Nanobody variants against a Kangiellaceae DUF2288 protein

The surface this nanobody covered on the DUF2288 domain-containing protein from Kangiellaceae was built from helices, strands and their connecting loops, with hydrophobic side chains lying among charged and polar ones. All structures and changes in binding described here were computed, and none was measured.

Target sequence: MNKDKDSQQNDLEQKTDSFTQLTPREELVAKLNGETAIVAWKEIERFFAKGNLLLIDQDVDLINCAADLSLDNAEEIKPLIDSEKIQRMPMEFVKENCKPETEFWTVVVAPYILSQLKK

Starting nanobody, numbered sequentially rather than by an antibody scheme: EVQLVESGGGLVQAGGSLRLSCAASGFTFVLDTMYWYRQAPGKQRVVVASILGTFFAEYSNSVKGRFTISRDNAKNTVYLQMNSLKPEDTAVYYCARSDFGSDSGELHWGQGTQVTVSS

Modelled complex:
Amino acid sequence: MNKDKDSQQNDLEQKTDSFTQLTPREELVAKLNGETAIVAWKEIERFFAKGNLLLIDQDVDLINCAADLSLDNAEEIKPLIDSEKIQRMPMEFVKENCKPETEFWTVVVAPYILSQLKK
Amino acid sequence: EVQLVESGGGLVQAGGSLRLSCAASGFTFVLDTMYWYRQAPGKQRVVVASILGTFFAEYSNSVKGRFTISRDNAKNTVYLQMNSLKPEDTAVYYCARSDFGSDSGELHWGQGTQVTVSS
């Protein structure tokens, strides 16, 4: 079986070769990946002013983070907040890194706007 | 139409505690950033605390460590737990919301609840 260590789901009983049914999380991840875009700072600066803009550290998988926020998955999110890998966009980061044309990977997970600096 | 109704105010001795509640009705509470503001006699209304989504609370320096904002989305209610109260915390306390969809950051206000801290 291709189950990972913890799962006991009945998916094992289905034929899955050419079509695999997506789990609800996998559907969410696919949706969020399709909604993710490269956006210039000038386009998202208003969300910083409103306090809705999150900075996502470049070492974090943006889409998995977005899914966990959407699902209120505290087990995954709280460690990232505690280590400052997810935070409300800090003024110091803006001052040091943001010109109008600076590009971010961006996805909306209401009420959050997630942004990750694009290299 | 959004209605915000604060409760839980009153008279308390310095060093004491109060818990304020703000019941919200009328629409998509979970998307809005919720705020507590206060207005002391003769002063401007100022922010005390905010909560963005489930995980992101912020506080003014004057209350940090003493006050805790929280929300219960199932009850459409935001709370302010106020501990170690001081006479300078005497004010009318207002619940407010910022509409997720608004570009201006315009706040919508409750009616306020009086907190009086005696020495």
């Amino acid at each position: 079986m291709n189950k990972d260590k913890d799962s006991q789901q009945n998916d094992l009983e289905q034929k899955t070769d050419s079509f695999t049914q997506l789990t609800p999380r996998e559907e969410l991840v696919a949706k969020l990946n399709g909604e993710t875009a490269i956006v210039a700072w000038k386009e998202i600066e208003r969300f910083f002013a409103k306090g809705n803009l999150l900075l996502i550290d470049q070492d974090v998988d943006l889409i998995n983070c977005a899914a966990d926020l959407s699902l209120d998955n505290a087990e995954e999110i709280k460690p990232l907040i505690d280590s400052e890998k997810i935070q409300r966009m800090p003024m110091e980061f803006v001052k040091e890194n943001c010109k109008p044309e600076t590009e971010f990977w961006t996805v909306v997970v209401a009420p959050y706007i997630l942004s990750q600096l694009k290299k | 139409e959004v209605q915000l109704v604060e409760s839980g105010g009153g008279l308390v001795q310095a060093g004491g505690s109060l818990r304020l509640s703000c019941a919200a009705s009328g629409f998509t509470f979970v998307l809005d950033t919720m705020y507590w503001y206060r207005q002391a006699p003769g002063k401007q209304r100022v922010v005390v605390a905010s909560i963005l989504g489930t995980f992101f609370a912020e506080y003014s320096n004057s209350v940090k460590g003493r006050f805790t904002i929280s929300r219960d989305n199932a009850k459409n209610t935001v709370y302010l737990q106020m501990n170690s109260l001081k006479p300078e915390d005497t004010a009318v306390y207002y619940c407010a919301r910022s509409d997720f969809g608004s570009d201006s950051g315009e706040l919508h206000w409750g009616q306020g609840t009086q907190v009086t801290v005696s020495s």

In the starting model, CDR2 lay across the target's Leu69, Ile81, Arg88 and Tyr112. CDR1 reached the target's Ala110, and CDR3 ran past its Lys50 and Pro111. Each round edited the current lead, the best design up to that point.

In the G53L+F56W+F100W variant, predicted recognition of the target was far poorer. The binder's Gly53 had sat beside target Pro111 and Tyr112, and both phenylalanines had rested on hydrophobic surface. No reliable complex emerged with the larger residues. Crowding was plausible, but no single edit could be blamed.

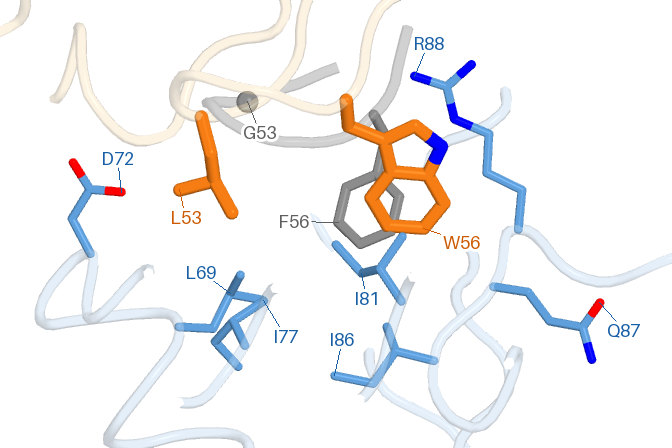
F56W and G53L near target Leu69, Ile81 and Arg88, with old side chains gray, new ones orange and target residues blue. Only one of the repeated predictions is pictured each time, with dashes for its possible hydrogen bonds; the discussion ignores those that don't recur across predictions.

With L52R, binding was expected to fall sharply. The binder's Leu52 had nestled among target Asn52, Arg88, Pro111 and Tyr112, whereas the variant could not be placed with confidence. A long cation probably suited this niche beside Arg88 poorly.

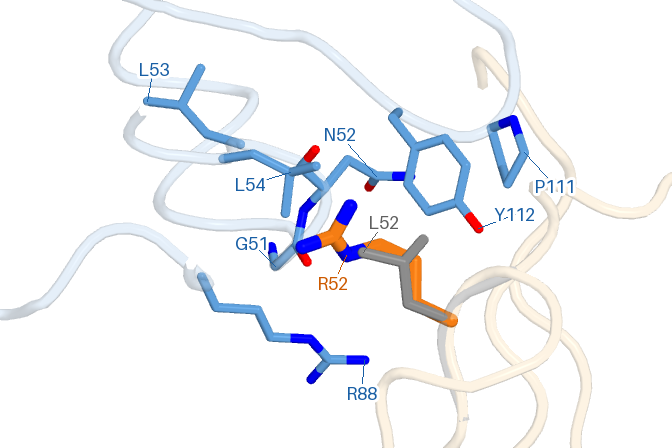
L52R laid onto the earlier design's pose, near target Asn52, Arg88 and Tyr112.

Once G101Y was in the sequence, predicted affinity was higher, and this became the current lead. The glycine had grazed target Lys50, while the tyrosine made no lasting contact, so the contacts did not explain the gain.

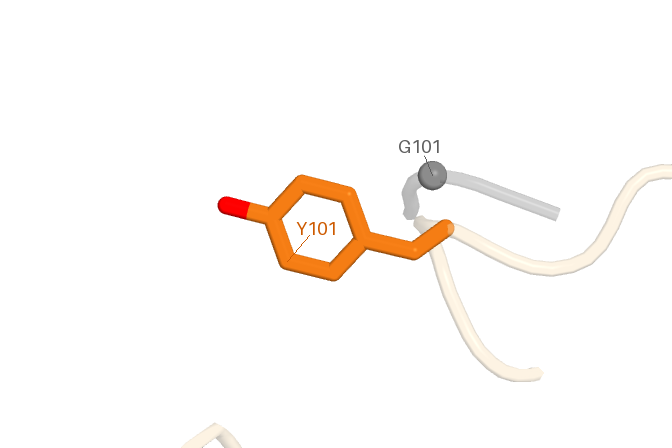
G101Y, with no target residue close enough to be drawn.

F56L left the nanobody a much weaker predicted binder. Its Phe56 had lain against target Leu54, Leu69, Ile81, Ile86, Arg88 and Tyr112, and leucine gave no dependable binding mode. Hydrophobic character alone seemed insufficient for a patch that broad, which an aromatic ring could cover better.

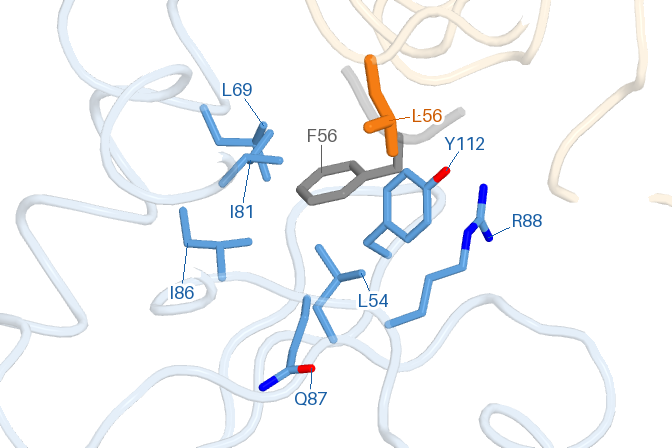
F56L among target Leu54, Ile81, Ile86 and Tyr112.

In the L52I variant, modelled recognition was poorer. Isoleucine kept target Pro111 and Tyr112 but traded Asn52 and Arg88 for Gly51. Losses elsewhere included the hydrogen bond from binder Ser50 to target Arg88. Since the two side chains are isomers, the cost probably came from shape, with isoleucine branching closer to the backbone.

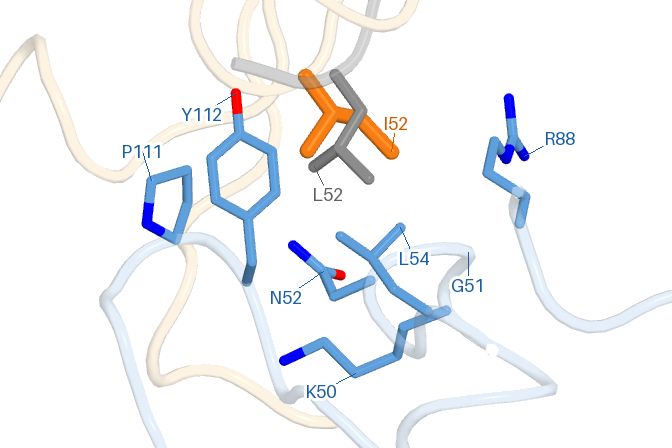
L52I beside target Gly51, Asn52, Arg88 and Pro111.

With F100D, binding was expected to drop steeply. The binder's Phe100 had covered target Ala110 and Pro111 while its backbone hydrogen-bonded to Lys50. Aspartate yielded no credible complex, probably because a short, charged group is costly to strip of water against nonpolar surface.

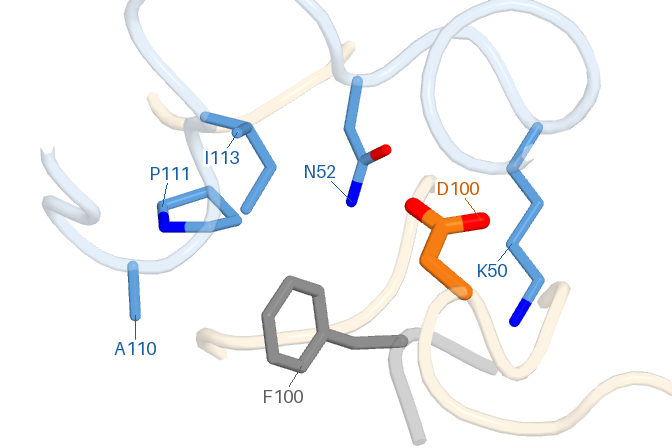
F100D near target Lys50, Ala110, Pro111 and Ile113.

Once F55I was introduced, computed affinity was lower. The binder's Phe55 had spanned target Leu69, Asp72, Ala74, Ile77 and Ile81. Isoleucine only skimmed that area, and neighbouring binder Thr54 lost its hydrogen bonds to target Asp72 and Tyr112. A β-branched side chain apparently reached this surface poorly.

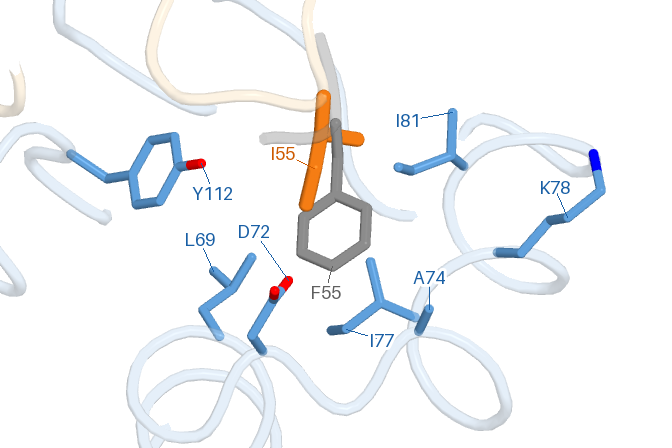
F55I facing target Leu69, Asp72, Ile77 and Ile81.

L31D made the nanobody a stronger predicted binder and was carried forward. Leucine had leaned on target Ala110, whereas aspartate merely brushed Ala110 and Pro111, and binder Phe56 lost touch with target Leu69. A polar residue may have suited this edge better, but no new bond accounted for the gain.

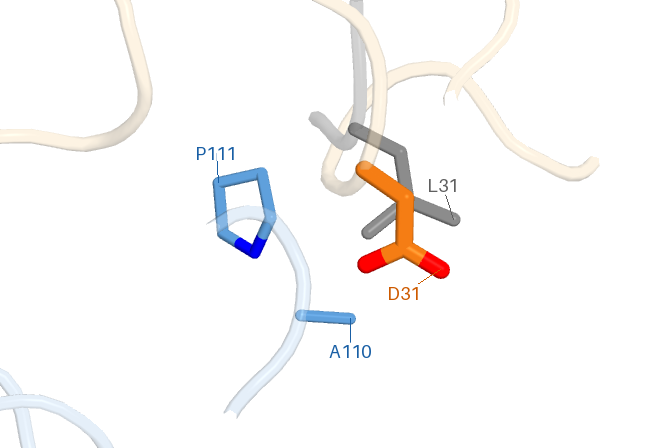
L31D beside target Ala110 and Pro111.

In the F55L variant, predicted recognition was essentially intact, and the current lead stayed. Leucine gave up target Leu69 and Asp72 but held Ala74, Ile77, Lys78 and Ile81. The binder's Thr33 and Phe56 gained hydrogen bonds, while its Thr54 lost the same ones as with F55I. The earlier penalty therefore more likely reflected isoleucine's loose packing, and a ring was evidently dispensable here.

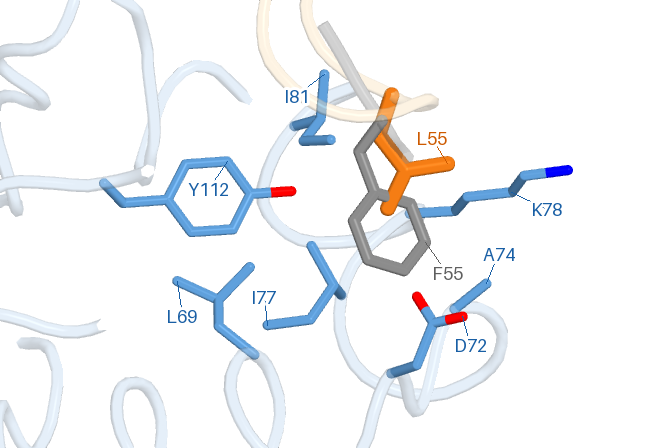
F55L facing target Ala74, Ile77, Lys78 and Ile81.

With G53I, binding was expected to decrease greatly. Glycine had lightly touched target Pro111 and Tyr112, and the variant found no convincing placement. There may have been no room for a bulky side chain, or CDR2 may have needed glycine's backbone freedom.

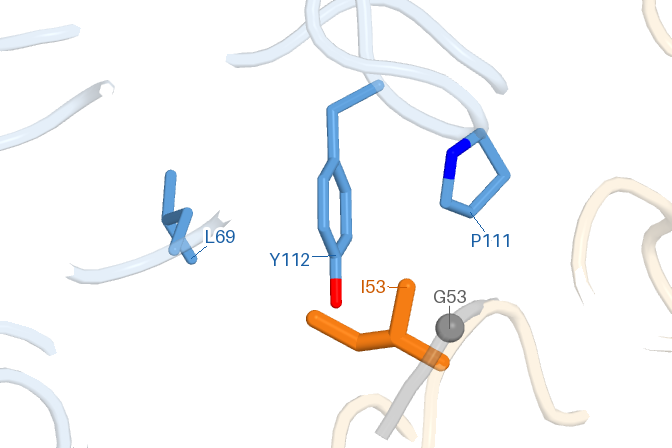
G53I laid onto the earlier design's pose, near target Leu69, Pro111 and Tyr112.

Once V30Y+F56A+S102Q was in the sequence, predicted affinity was far lower. Binder position 30 still grazed target Pro111, and position 102 kept its backbone bond to target Lys50. Alanine at 56 retained target Arg88 but abandoned Leu54, Ile81, Ile86 and Tyr112. Given the F56L result, the missing ring was the likeliest cause, though this round did not isolate it.

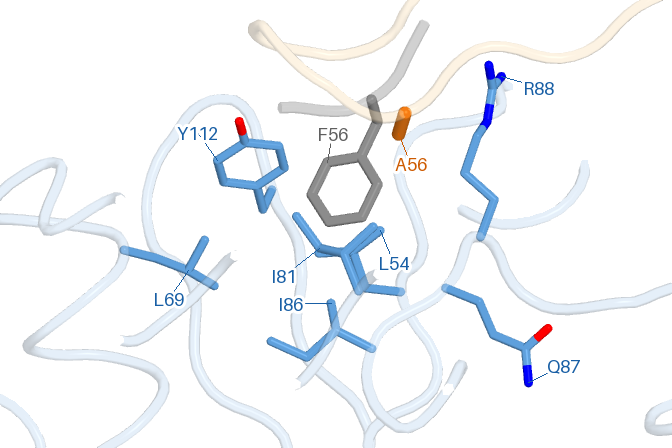
F56A among target Leu54, Ile81, Ile86 and Arg88.

L52G left a weaker predicted binder. Glycine lost target Asn52 and Arg88 and scarcely reached Pro111 and Tyr112, while backbone hydrogen bonds from binder Thr54 and Asp99 disappeared. Leucine seemed both to fill its niche and to steady other contacts.

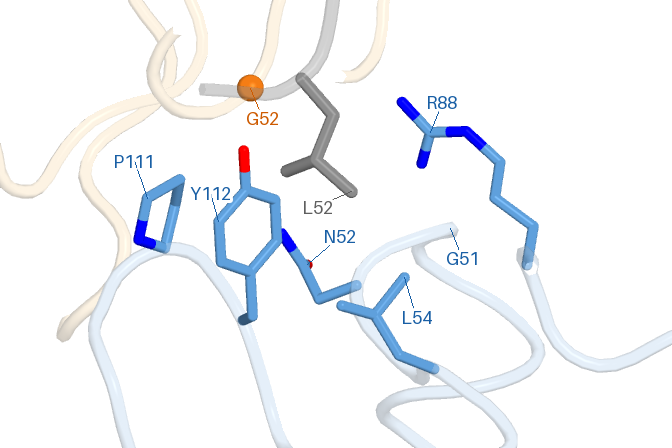
L52G near target Asn52, Arg88, Pro111 and Tyr112.

In the T33Q variant, modelled recognition was better, and the edit joined the current lead. Threonine had only just reached target Asn52. Glutamine hydrogen-bonded to the target's Lys50 backbone and to its Arg88, suggesting that the extra length brought the amide within range of these polar partners.

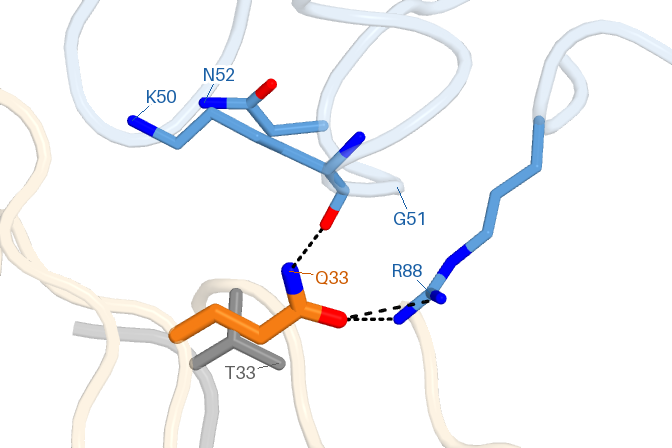
T33Q beside target Lys50, Asn52 and Arg88.

When L52R was tried on this newer lead, binding was again expected to fall sharply. Arginine retained much of leucine's packing and hydrogen-bonded to target Gly51, Asn52 and Tyr112, but its charge sat close to Arg88. The binder's Gln33 and Asp99 also lost their hydrogen bonds. Repulsion and disturbed neighbours apparently outweighed the new bonds.

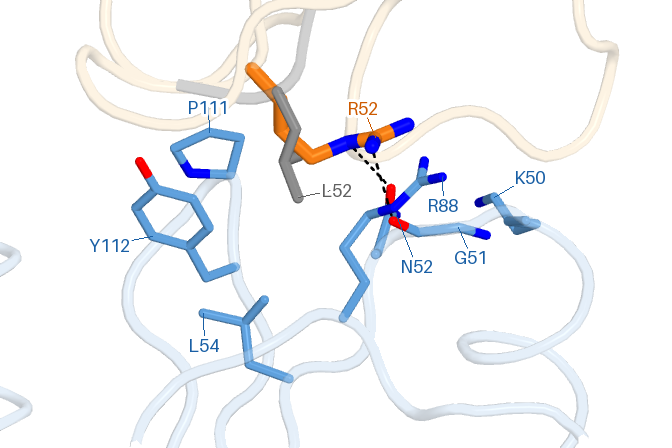
L52R among target Gly51, Asn52, Arg88 and Tyr112.

Once V30R+T54L+E106D was in place, computed affinity was higher, and all three edits were kept. Where valine had brushed target Pro111, binder Arg30 formed a salt bridge with target Asp72. Binder Leu54 rested against that same aspartate, giving up threonine's hydrogen bonds to it and to target Tyr112. Binder position 106 had no persistent contact before or after. The salt bridge was an appealing explanation, but the contributions could not be separated.

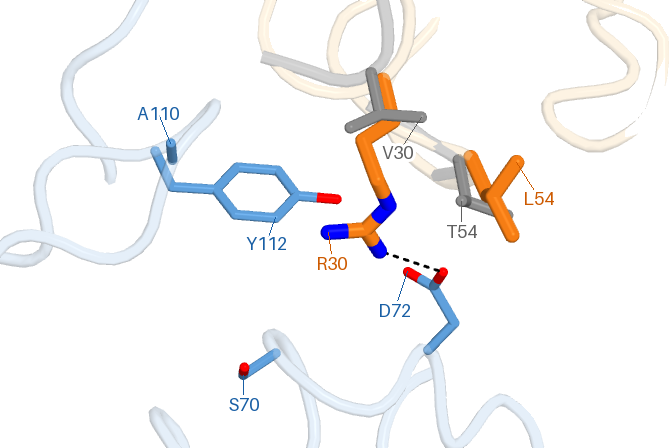
T54L and V30R near target Ser70, Asp72 and Tyr112.

F55P left the nanobody a weaker binder in the prediction. Of the target surface that phenylalanine had covered, from Leu69 to Ile81, proline held only Ile81. Like isoleucine, it probably lacked the reach, and it may also have constrained the loop.

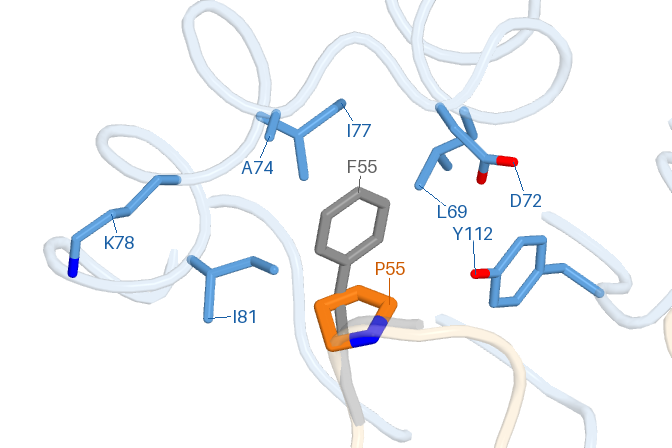
F55P facing target Leu69, Ile77 and Ile81.

In the I51L+L52D+F55M variant, predicted recognition was far poorer. The binder's Ile51 had only grazed target Arg88, whereas its Leu52 had sat against target Asn52, Pro111 and Tyr112, and its Phe55 against the helical surface. No trustworthy complex remained. The other results at position 52 made aspartate the main suspect, without clearing the accompanying edits.

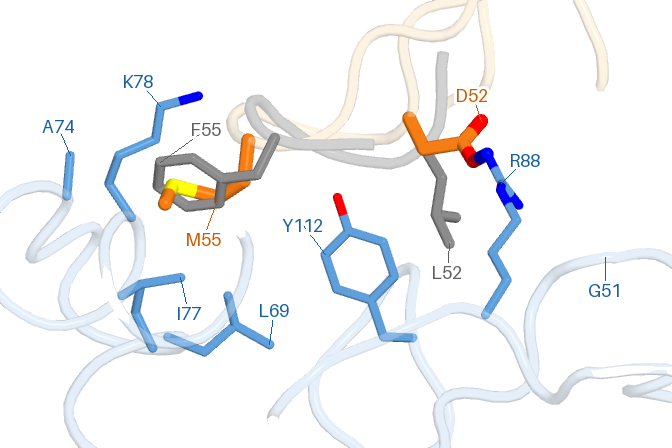
F55M and L52D near target Ile77, Arg88 and Tyr112.

With F55Y, binding was expected to stay about level, and phenylalanine was retained. Tyrosine lost target Asp72 but kept Leu69, Ala74, Ile77, Lys78 and Ile81. With the hydrophobic coverage preserved, the hydroxyl seemed to matter little.

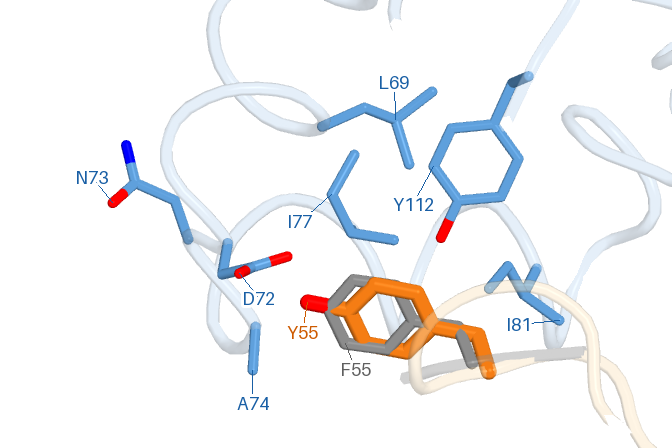
F55Y facing target Leu69, Ala74, Ile77 and Ile81.

Once Y35F was in the sequence, predicted affinity was about unchanged, and the edit was not kept. Tyrosine had made glancing contact with target Lys50, and phenylalanine made none that lasted, consistent with a peripheral role for the hydroxyl.

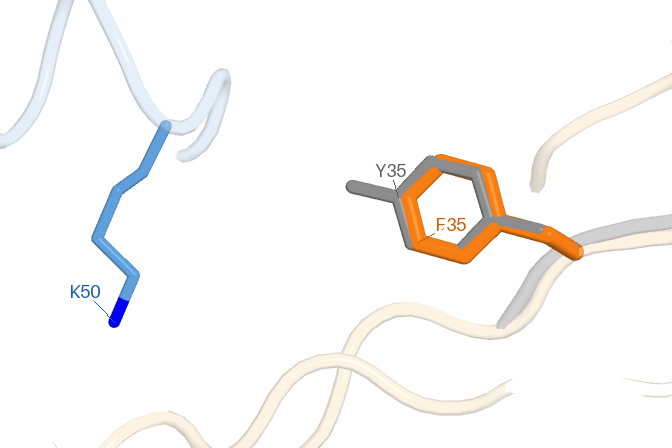
Y35F beside target Lys50.

The best design overall carried V30R+L31D+T33Q+T54L+G101Y+E106D. It was predicted to bind far better than the start, with a confidently modelled interface.

Final sequence: EVQLVESGGGLVQAGGSLRLSCAASGFTFRDDQMYWYRQAPGKQRVVVASILGLFFAEYSNSVKGRFTISRDNAKNTVYLQMNSLKPEDTAVYYCARSDFYSDSGDLHWGQGTQVTVSS

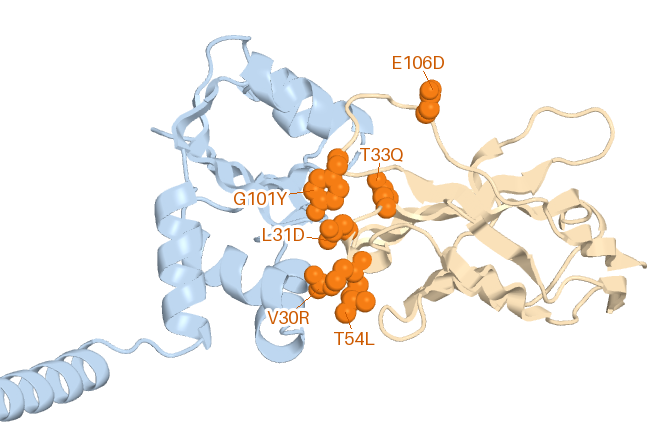
The whole final complex, with the target pale blue, the binder pale orange and side chains that differ from the start as orange spheres.

Taken together, the predictions favored a hydrophobic centre built on the binder's CDR2. That meant phenylalanine at 56 against target Leu54, Ile81, Ile86 and Tyr112, leucine at 52 against target Pro111 and Tyr112, and glycine at 53. Binder position 55 needed to reach the target helix bearing Ala74, Ile77 and Ile81, and phenylalanine, tyrosine or leucine served about equally. In CDR3, phenylalanine at 100 was favored over the target's Ala110 and Pro111.

Around that centre, the predictions favored glutamine at binder position 33, bonding to target Lys50 and Arg88, along with aspartate at 31 and tyrosine at 101 for less evident reasons. Arginine at 30, facing target Asp72, was supported only together with leucine at 54 and aspartate at 106. The changes to avoid in the binder were arginine, isoleucine or glycine at 52, bulk at 53, isoleucine or proline at 55, a smaller side chain at 56, and aspartate at 100.